# A nanobody on the strand and loops of a fibronectin type III domain

## The covered surface

The binder, a nanobody, covers a patch where strand and loop residues of the target meet. The patch has a greasy centre with acidic side chains around it. The target is a fibronectin type III domain-containing protein from a Saprospiraceae bacterium, and the sequence may be only one of its domains.

Target sequence: MKQFIIILLCSMHLNAWSIDPPKNVTAVEVTTTTALIIWDEVDQYCNYLLRYRIRISPGVYAEWEPWQNYNGGQFNSHLFENLEPATFYQYEIFTSIRKENSQIVTNWFETK

Starting nanobody: EVQLVESGGGLVQAGGSLRLSCVASGITLGVGPRAWYRQPPGNERDWVATITRTRTYYADSVKGRFTVSRDNAKNTLYLQMNSLEPEDTATYYCWDGRNDIWGQGTLVTVSS

Predicted structure:
Amino acid sequence: MKQFIIILLCSMHLNAWSIDPPKNVTAVEVTTTTALIIWDEVDQYCNYLLRYRIRISPGVYAEWEPWQNYNGGQFNSHLFENLEPATFYQYEIFTSIRKENSQIVTNWFETK
Amino acid sequence: EVQLVESGGGLVQAGGSLRLSCVASGITLGVGPRAWYRQPPGNERDWVATITRTRTYYADSVKGRFTVSRDNAKNTLYLQMNSLEPEDTATYYCWDGRNDIWGQGTLVTVSS
């Protein structure tokens, strides 16, 4: 019962079987070397995949760091660590369940 | 006051080497990314290399030939340029990511 409801909530806004992307994704508690990414609380049985890349110069980004697979469980946040200070980062997040992926949400933050 | 002063440019034969220096005052090199750019005659400024606290990054055109490094004791950023080609002819600028400032440039001319 509970597990069925949680799985259904992850897919509730689907046209057929498409999965909704995470909503209201933002960076909070940004320090010199960390950034906490948060998004709207959703079904506990979704997977979230996040990655970031450093802006190494105006108009130039490094290659993406590897995807970090984050099982949603009871959490709707992810901590990026070991970042460079005073630096722009671009990040991506999407929701995944089984072999279906949502559209990617892209945002940015600047470390202190 | 934060200032960047490049030096080490000059005339060199193809296949030769030069080492550029960028001396910074009013900042500590270990904070934020530092980069080298170059502006070939009559062209736009192109990114060359970036150094952060933990990593270095290079444009494909200079990879394996150029090395960016720093000396924190001298508050200086370096660009070691080896196997120089006429296409490397440009004014070379250093950039400080924390303050978003540029040096005045040093001219490198590579003759065939």

Numbering is sequential along each chain. The structures and the outcomes alike came from a prediction model, not from measurement, and real binding may differ.

In the starting design, the binder's framework residues Tyr37 and Trp47 and its CDR3 residue Trp95 covered target residues Ile56, Ser57, Pro58 and Val60. CDR2 did much of the rest: Thr50 and Tyr57 lay on Ile56, Thr52 to Thr54 met Glu84 and Pro85, and Arg55 paired with Glu65. This design was the first current lead.

## CDR1 and CDR2 near Glu84

The first design carried p.Gly32Phe/p.Thr52Ser. Gly32, in CDR1, only grazed the target's Pro85 and Ala86, while Thr52, in CDR2, hydrogen-bonded to and packed against Glu84. With both mutations, the binder was predicted to hold the target far less firmly. The model could not place it reliably, so there were no new contacts to read. Phenylalanine is much bulkier than glycine, which may be the reason.

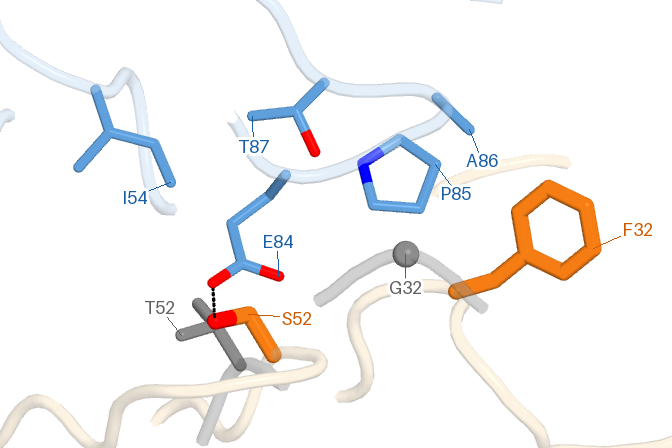
Close-up of p.Gly32Phe and p.Thr52Ser beside target residues Ile54, Glu84, Pro85, Ala86 and Thr87, with old side chains gray, new ones orange and the target blue. Each close-up shows one of several predicted models, with close polar atoms joined by dashes; the text goes by what most predictions agree on, which may be fewer bonds.

Next came p.Thr50Lys/p.Thr52Gln, both in CDR2. The side chain of Thr50 hydrogen-bonded to the backbone of the target's Ile56 and to Ser57, and also packed on Ile56. Thr52 still met Glu84. The double variant was predicted to lose a great deal of affinity, again without a trustworthy pose. Both new side chains are longer, and lysine adds a charge beside greasy Ile56, so a poor fit is plausible.

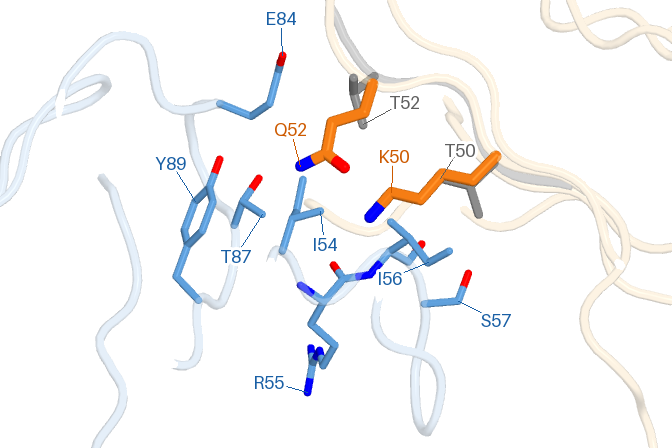
Close-up of p.Thr50Lys and p.Thr52Gln, laid onto the earlier design's pose, near target residues Ile54, Arg55, Ile56, Ser57, Glu84, Thr87 and Tyr89.

## CDR2 and CDR3 across the greasy centre

The next design combined p.Thr52Ser/p.Tyr57Trp/p.Gly97Phe. Thr52 contacted Glu84, Tyr57 packed on the target's Ile56 and Ala62, and Gly97, in CDR3, had no steady contact. Were the binder to take on all three, the predicted result would be an improvement in binding, so they became the current lead. Ser52 kept the Glu84 contacts, Trp57 added Ile54 to its patch, and Phe97 packed on Ile56, Ser57 and Pro58. Arg98 gained a salt bridge with Glu110, though Tyr37, Thr50 and Trp95 each lost a contact. The added aromatic surface probably helped, but the trio cannot be separated.

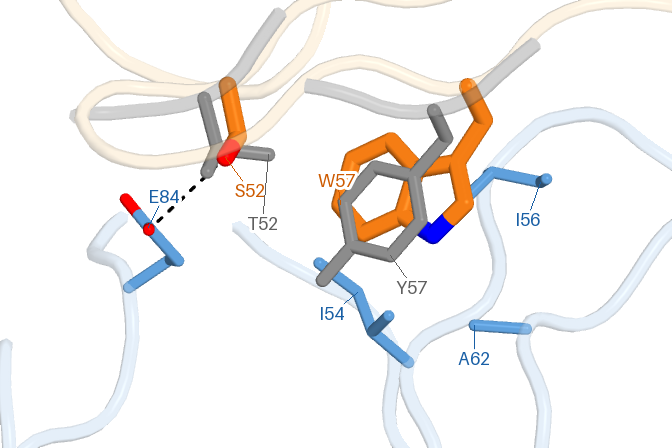
Close-up of p.Tyr57Trp and p.Thr52Ser near target residues Ile54, Ile56, Ala62 and Glu84.

On that lead, p.Thr50Val/p.Arg98Thr was tried. Thr50 held the backbone of Ile56, and Arg98, in CDR3, packed on the target's Ala86 and paired with Glu110. Computed against the current lead, the pair was strongly negative for binding, with no dependable pose. Valine is close to threonine in size but lacks its hydroxyl, so losing the hydrogen bond to Ile56 is a likely contributor.

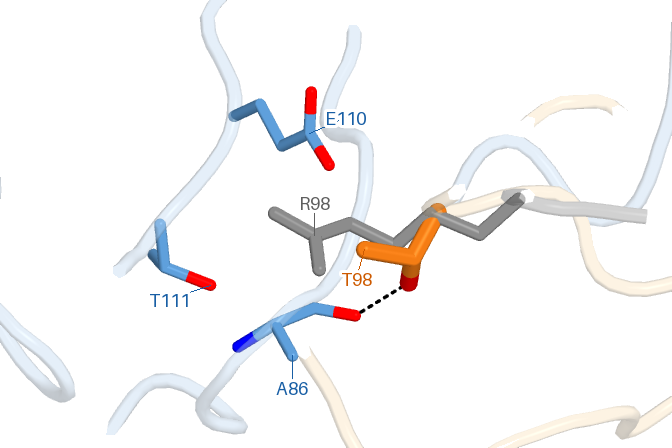
Close-up of p.Arg98Thr near target residues Ala86, Glu110 and Thr111.

## The rim: Pro85, Glu65 and Glu84

p.Val31Ala/p.Arg55Pro touched two edges of the site. Val31, in CDR1, packed on the target's Pro85, and Arg55, in CDR2, formed a salt bridge with Glu65. Predicted binding deteriorated sharply, and the pose was too uncertain to interpret. Proline cannot carry arginine's positive charge, so the lost pairing with Glu65 is a reasonable suspect.

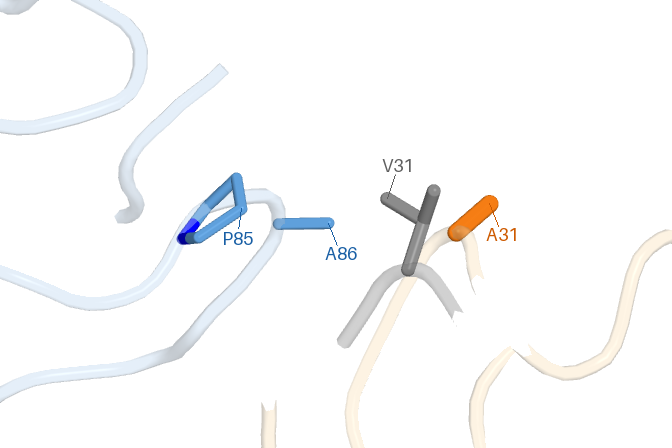
Close-up of p.Val31Ala near target residues Pro85 and Ala86.

p.Arg53Tyr/p.Phe97Leu followed. Arg53, in CDR2, bonded to Glu84 through its backbone and paired with it through its charge, and Phe97 lay on Ile56, Ser57 and Pro58. The predicted binding call was a loss, plain but not drastic. Tyr53 kept the backbone bond and packed on Glu84, while Leu97 reached only Pro58. A bulky ring in place of a charge beside Glu84 may have suited the site poorly.

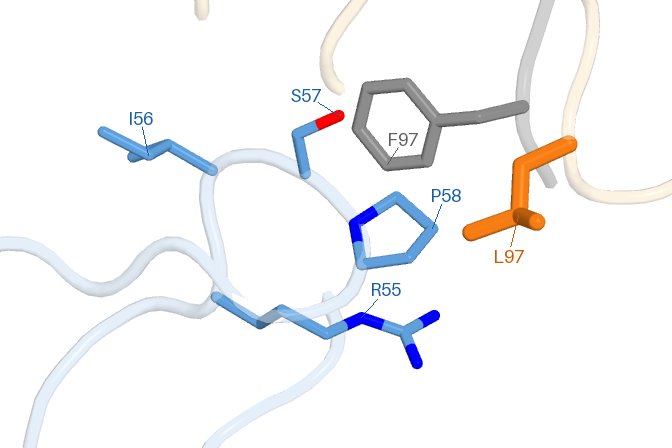
Close-up of p.Phe97Leu near target residues Arg55, Ile56, Ser57 and Pro58.

Then came p.Thr50Pro/p.Ser52Asp, which replaced the residue bonded to Ile56 and the one bonded to Glu84. With this pair, the binder was predicted to hold the target far less firmly, and no pose could be trusted. Aspartate would bring a negative charge towards negative Glu84, and proline lacks threonine's hydroxyl. Either could have hurt.

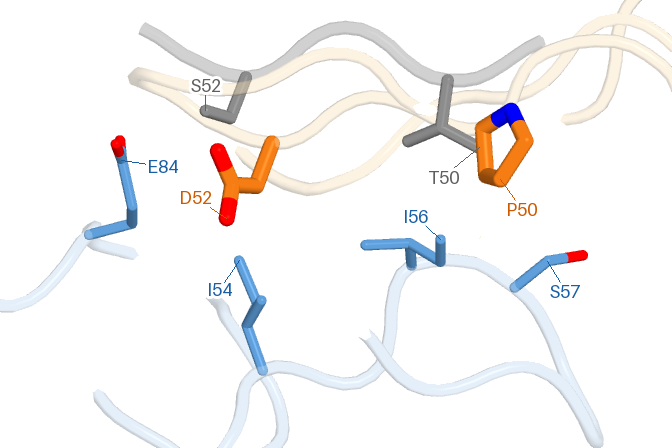
Close-up of p.Thr50Pro and p.Ser52Asp, laid onto the earlier design's pose, near target residues Ile54, Ile56, Ser57 and Glu84.

p.Arg53Asn/p.Phe97Gln returned to the positions that bridge Glu84 and the greasy centre. Arg53 still paired with Glu84, and Phe97 still covered Ile56 to Pro58. This variant was predicted to keep its affinity, so the current lead stayed in place. Asn53 retained only the backbone bond to Glu84, and Gln97 merely brushed Arg55, Ile56, Ser57 and Phe88. The contacts do not show what made up for these losses.

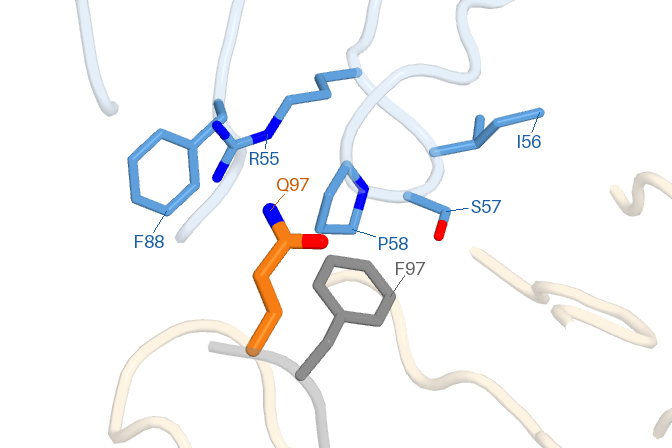
Close-up of p.Phe97Gln near target residues Arg55, Ile56, Ser57, Pro58 and Phe88.

## CDR1 beside Thr87, and the Ile56 anchor

p.Pro33Leu/p.Arg34Asn changed two neighbours in CDR1. Pro33 packed on the target's Thr87, and Arg34 had no steady contact. Were the binder to adopt both, the predicted result would be an improvement, and the pair joined the current lead. Leu33 now packed on Ile54, Glu84 and Thr87, while Asn34 still touched nothing steadily. Arg53 gained a bond to the backbone of Leu83, but Thr54 lost its bond to Glu84, Phe97 its packing on Pro58 and Arg98 its salt bridge with Glu110. Leucine's wider greasy contact is the likeliest source of the gain.

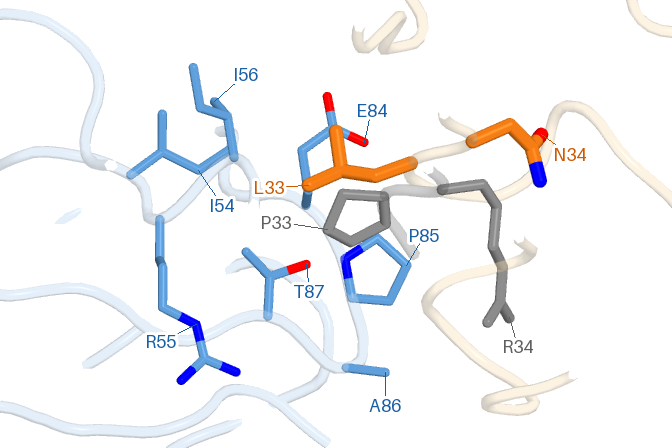
Close-up of p.Pro33Leu and p.Arg34Asn near target residues Ile54, Arg55, Ile56, Glu84, Pro85, Ala86 and Thr87.

p.Thr50Ala/p.Trp95Asn altered the Ile56 anchor and a CDR3 tryptophan that packed on the target's Pro58. Computed against the current lead, the change was strongly negative for binding. Ala50 hardly met Ile56, and Asn95 made no steady contact. Tyr37 picked up a bond to the backbone of Ile56, but Trp47 lost its packing on Ser57. Losing threonine's hydroxyl and tryptophan's aromatic surface together fits the drop.

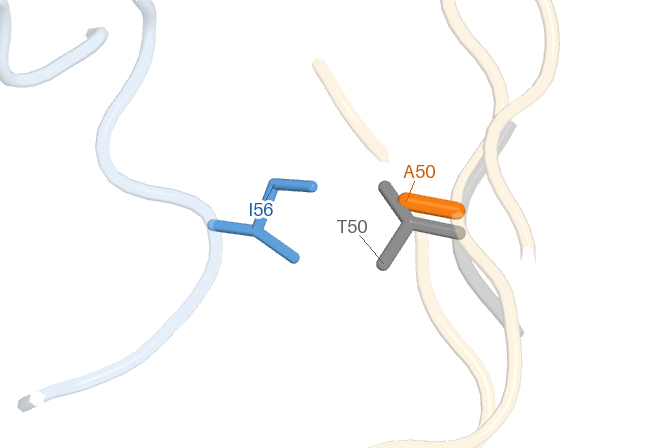
Close-up of p.Thr50Ala near target residue Ile56.

p.Gly32Met/p.Leu33Lys went back to CDR1, where Gly32 skimmed Glu84 and Pro85 and Leu33 packed on Ile54, Glu84 and Thr87. Predicted binding deteriorated markedly, with no reliable pose. Lysine puts a charge where leucine had lain against greasy Ile54, a probable penalty, though the bulkier Met32 may share the blame.

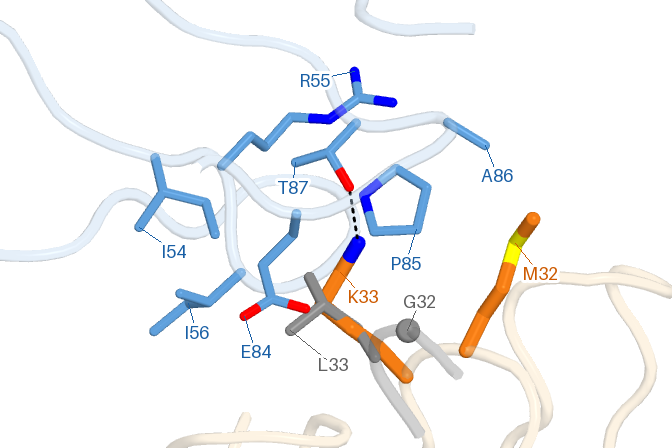
Close-up of p.Leu33Lys and p.Gly32Met near target residues Ile54, Arg55, Ile56, Glu84, Pro85, Ala86 and Thr87.

p.Leu33Glu/p.Phe97Gln paired the same leucine with Phe97, which now packed on Ser57 alone. The predicted call was a heavy loss, and the model settled on no clear pose. Because Gln97 had been tolerated in an earlier pairing, Glu33 is the stronger suspect: it is charged, and negative like nearby Glu84.

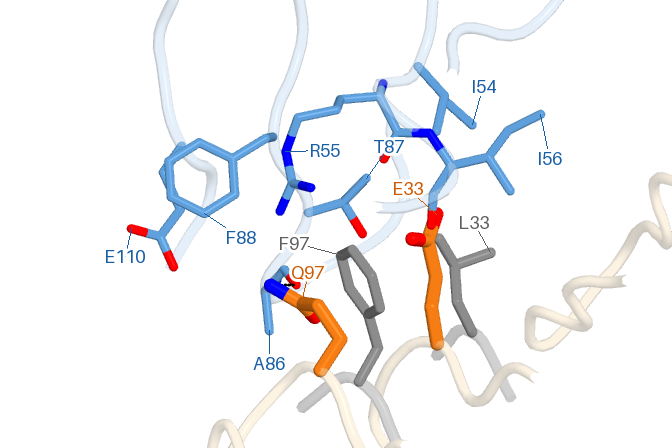
Close-up of p.Leu33Glu and p.Phe97Gln near target residues Ile54, Arg55, Ile56, Ala86, Thr87, Phe88 and Glu110.

## CDR2 from Glu65 to the greasy centre

p.Ser52Asn/p.Arg55Lys made two conservative swaps. Ser52 packed on Glu84, and Arg55 paired with Glu65. With both, the binder was predicted to hold the target less firmly. Yet Asn52 still packed on Glu84 and Lys55 kept the salt bridge; only Leu33 lost its touch on Glu84. The contacts explain little of this loss.

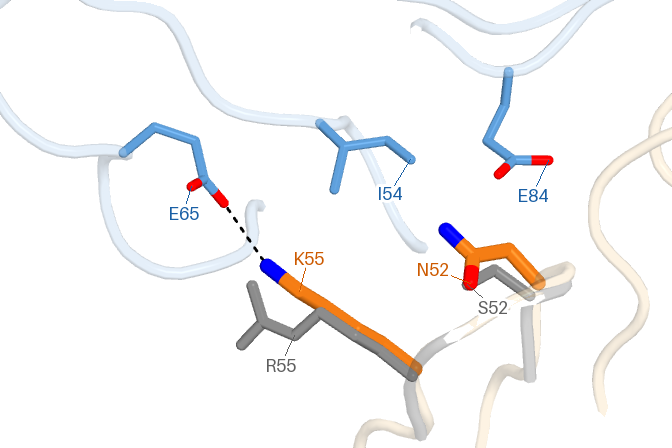
Close-up of p.Ser52Asn and p.Arg55Lys near target residues Ile54, Glu65 and Glu84.

p.Trp57Phe/p.Arg98Asp changed the tryptophan on Ile54, Ile56 and Ala62 and the arginine on Ala86. The variant was predicted to lose much of its affinity, and its pose was unclear. Phenylalanine offers less aromatic surface than tryptophan, which may matter here, but Asp98 also reversed a charge.

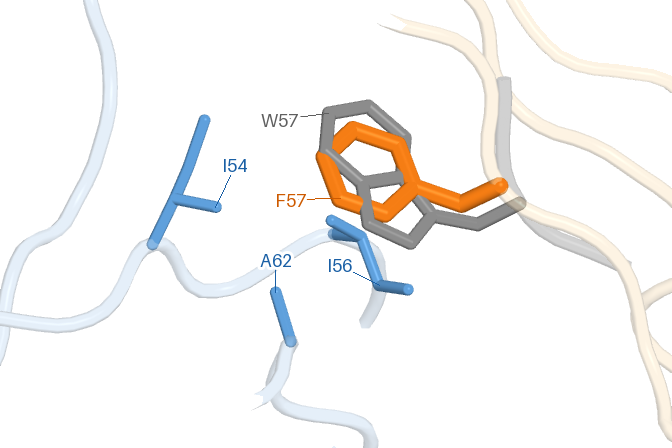
Close-up of p.Trp57Phe near target residues Ile54, Ile56 and Ala62.

p.Leu33Asn/p.Trp57Glu replaced the two side chains that shared Ile54. Were the binder to take on both, the predicted result would be a severe loss of binding, once more without a usable pose. Two polar side chains facing a greasy patch are a likely cause.

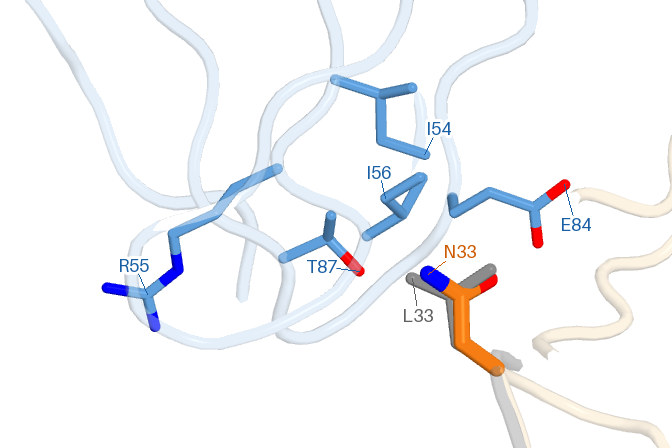
Close-up of p.Leu33Asn, laid onto the earlier design's pose, near target residues Ile54, Arg55, Ile56, Glu84 and Thr87.

p.Thr50Tyr/p.Trp95Ile tested the Ile56 anchor and the Pro58 contact again. Computed against the current lead, it was strongly negative for binding, and no pose held up. Tyrosine is much larger than threonine, and isoleucine has no aromatic ring; the pair leaves their shares open.

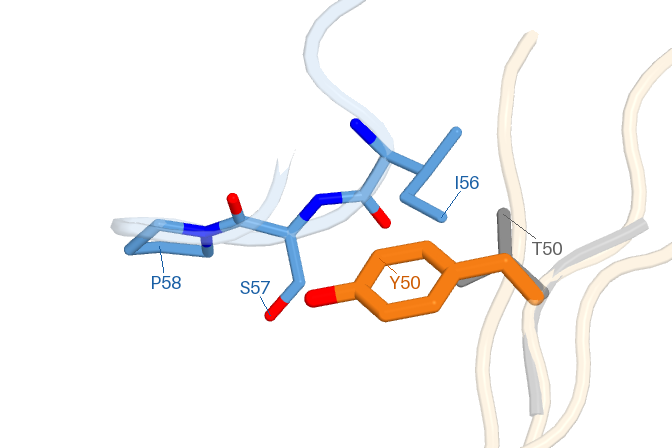
Close-up of p.Thr50Tyr, laid onto the earlier design's pose, near target residues Ile56, Ser57 and Pro58.

p.Arg53Ser/p.Thr54Asn changed neighbours at Glu84. Arg53 bonded to the backbone of Leu83 and packed on and paired with Glu84, while Thr54 had no steady contact. Predicted binding improved, and both mutations were carried forward. Ser53 bonded to Glu84 through backbone and side chain alike, and Asn54 grazed it. Small polar side chains may suit this spot, although the lost salt bridge leaves the gain only partly explained.

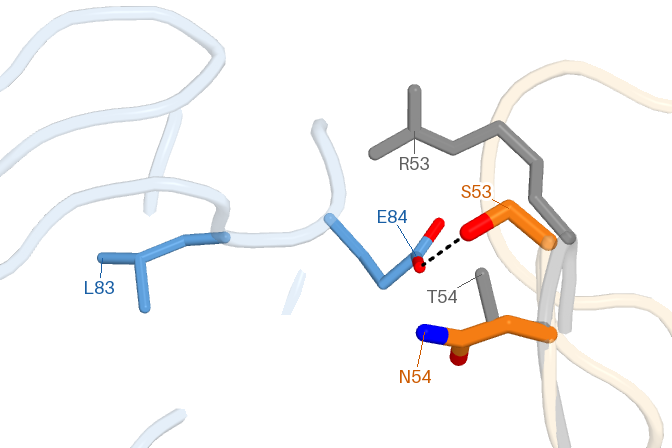
Close-up of p.Arg53Ser and p.Thr54Asn near target residues Leu83 and Glu84.

## What this target wants from a binder

That last design was the overall best, predicted to bind far better than the start, with moderate confidence in its interface. It carries p.Pro33Leu, p.Arg34Asn, p.Thr52Ser, p.Arg53Ser, p.Thr54Asn, p.Tyr57Trp and p.Gly97Phe.

Final nanobody: EVQLVESGGGLVQAGGSLRLSCVASGITLGVGLNAWYRQPPGNERDWVATISSNRTWYADSVKGRFTVSRDNAKNTLYLQMNSLEPEDTATYYCWDFRNDIWGQGTLVTVSS

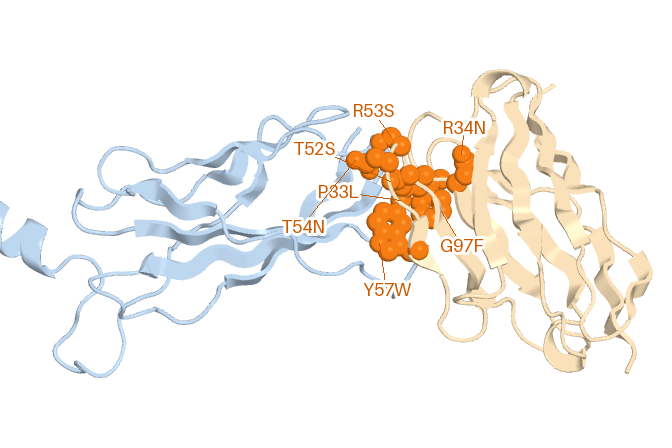
The whole final complex, with the target pale blue, the binder pale orange and the side chains that differ from the start shown as orange spheres.

Every mutation was tested alongside another, so these lessons are what the predictions favor, not isolated effects. The greasy centre, Ile54, Ile56 and Ala62, favors tryptophan at binder position 57 and leucine at 33; designs with polar or charged replacements there fell sharply. Position 50 favors threonine, small and able to bond to the backbone of Ile56, since all five replacements came in designs that lost heavily. Tryptophan at 95, over Pro58, also looks worth keeping.

Around Glu84, small side chains fared best: serine at 52 and 53, with no added negative charge. Arginine at 55 suits Glu65, and even lysine came with a loss. Glycine at 32 is best left alone, as both bulkier choices sat in failing pairs. Position 97 is more forgiving: phenylalanine arrived with a gain, yet glutamine once held level.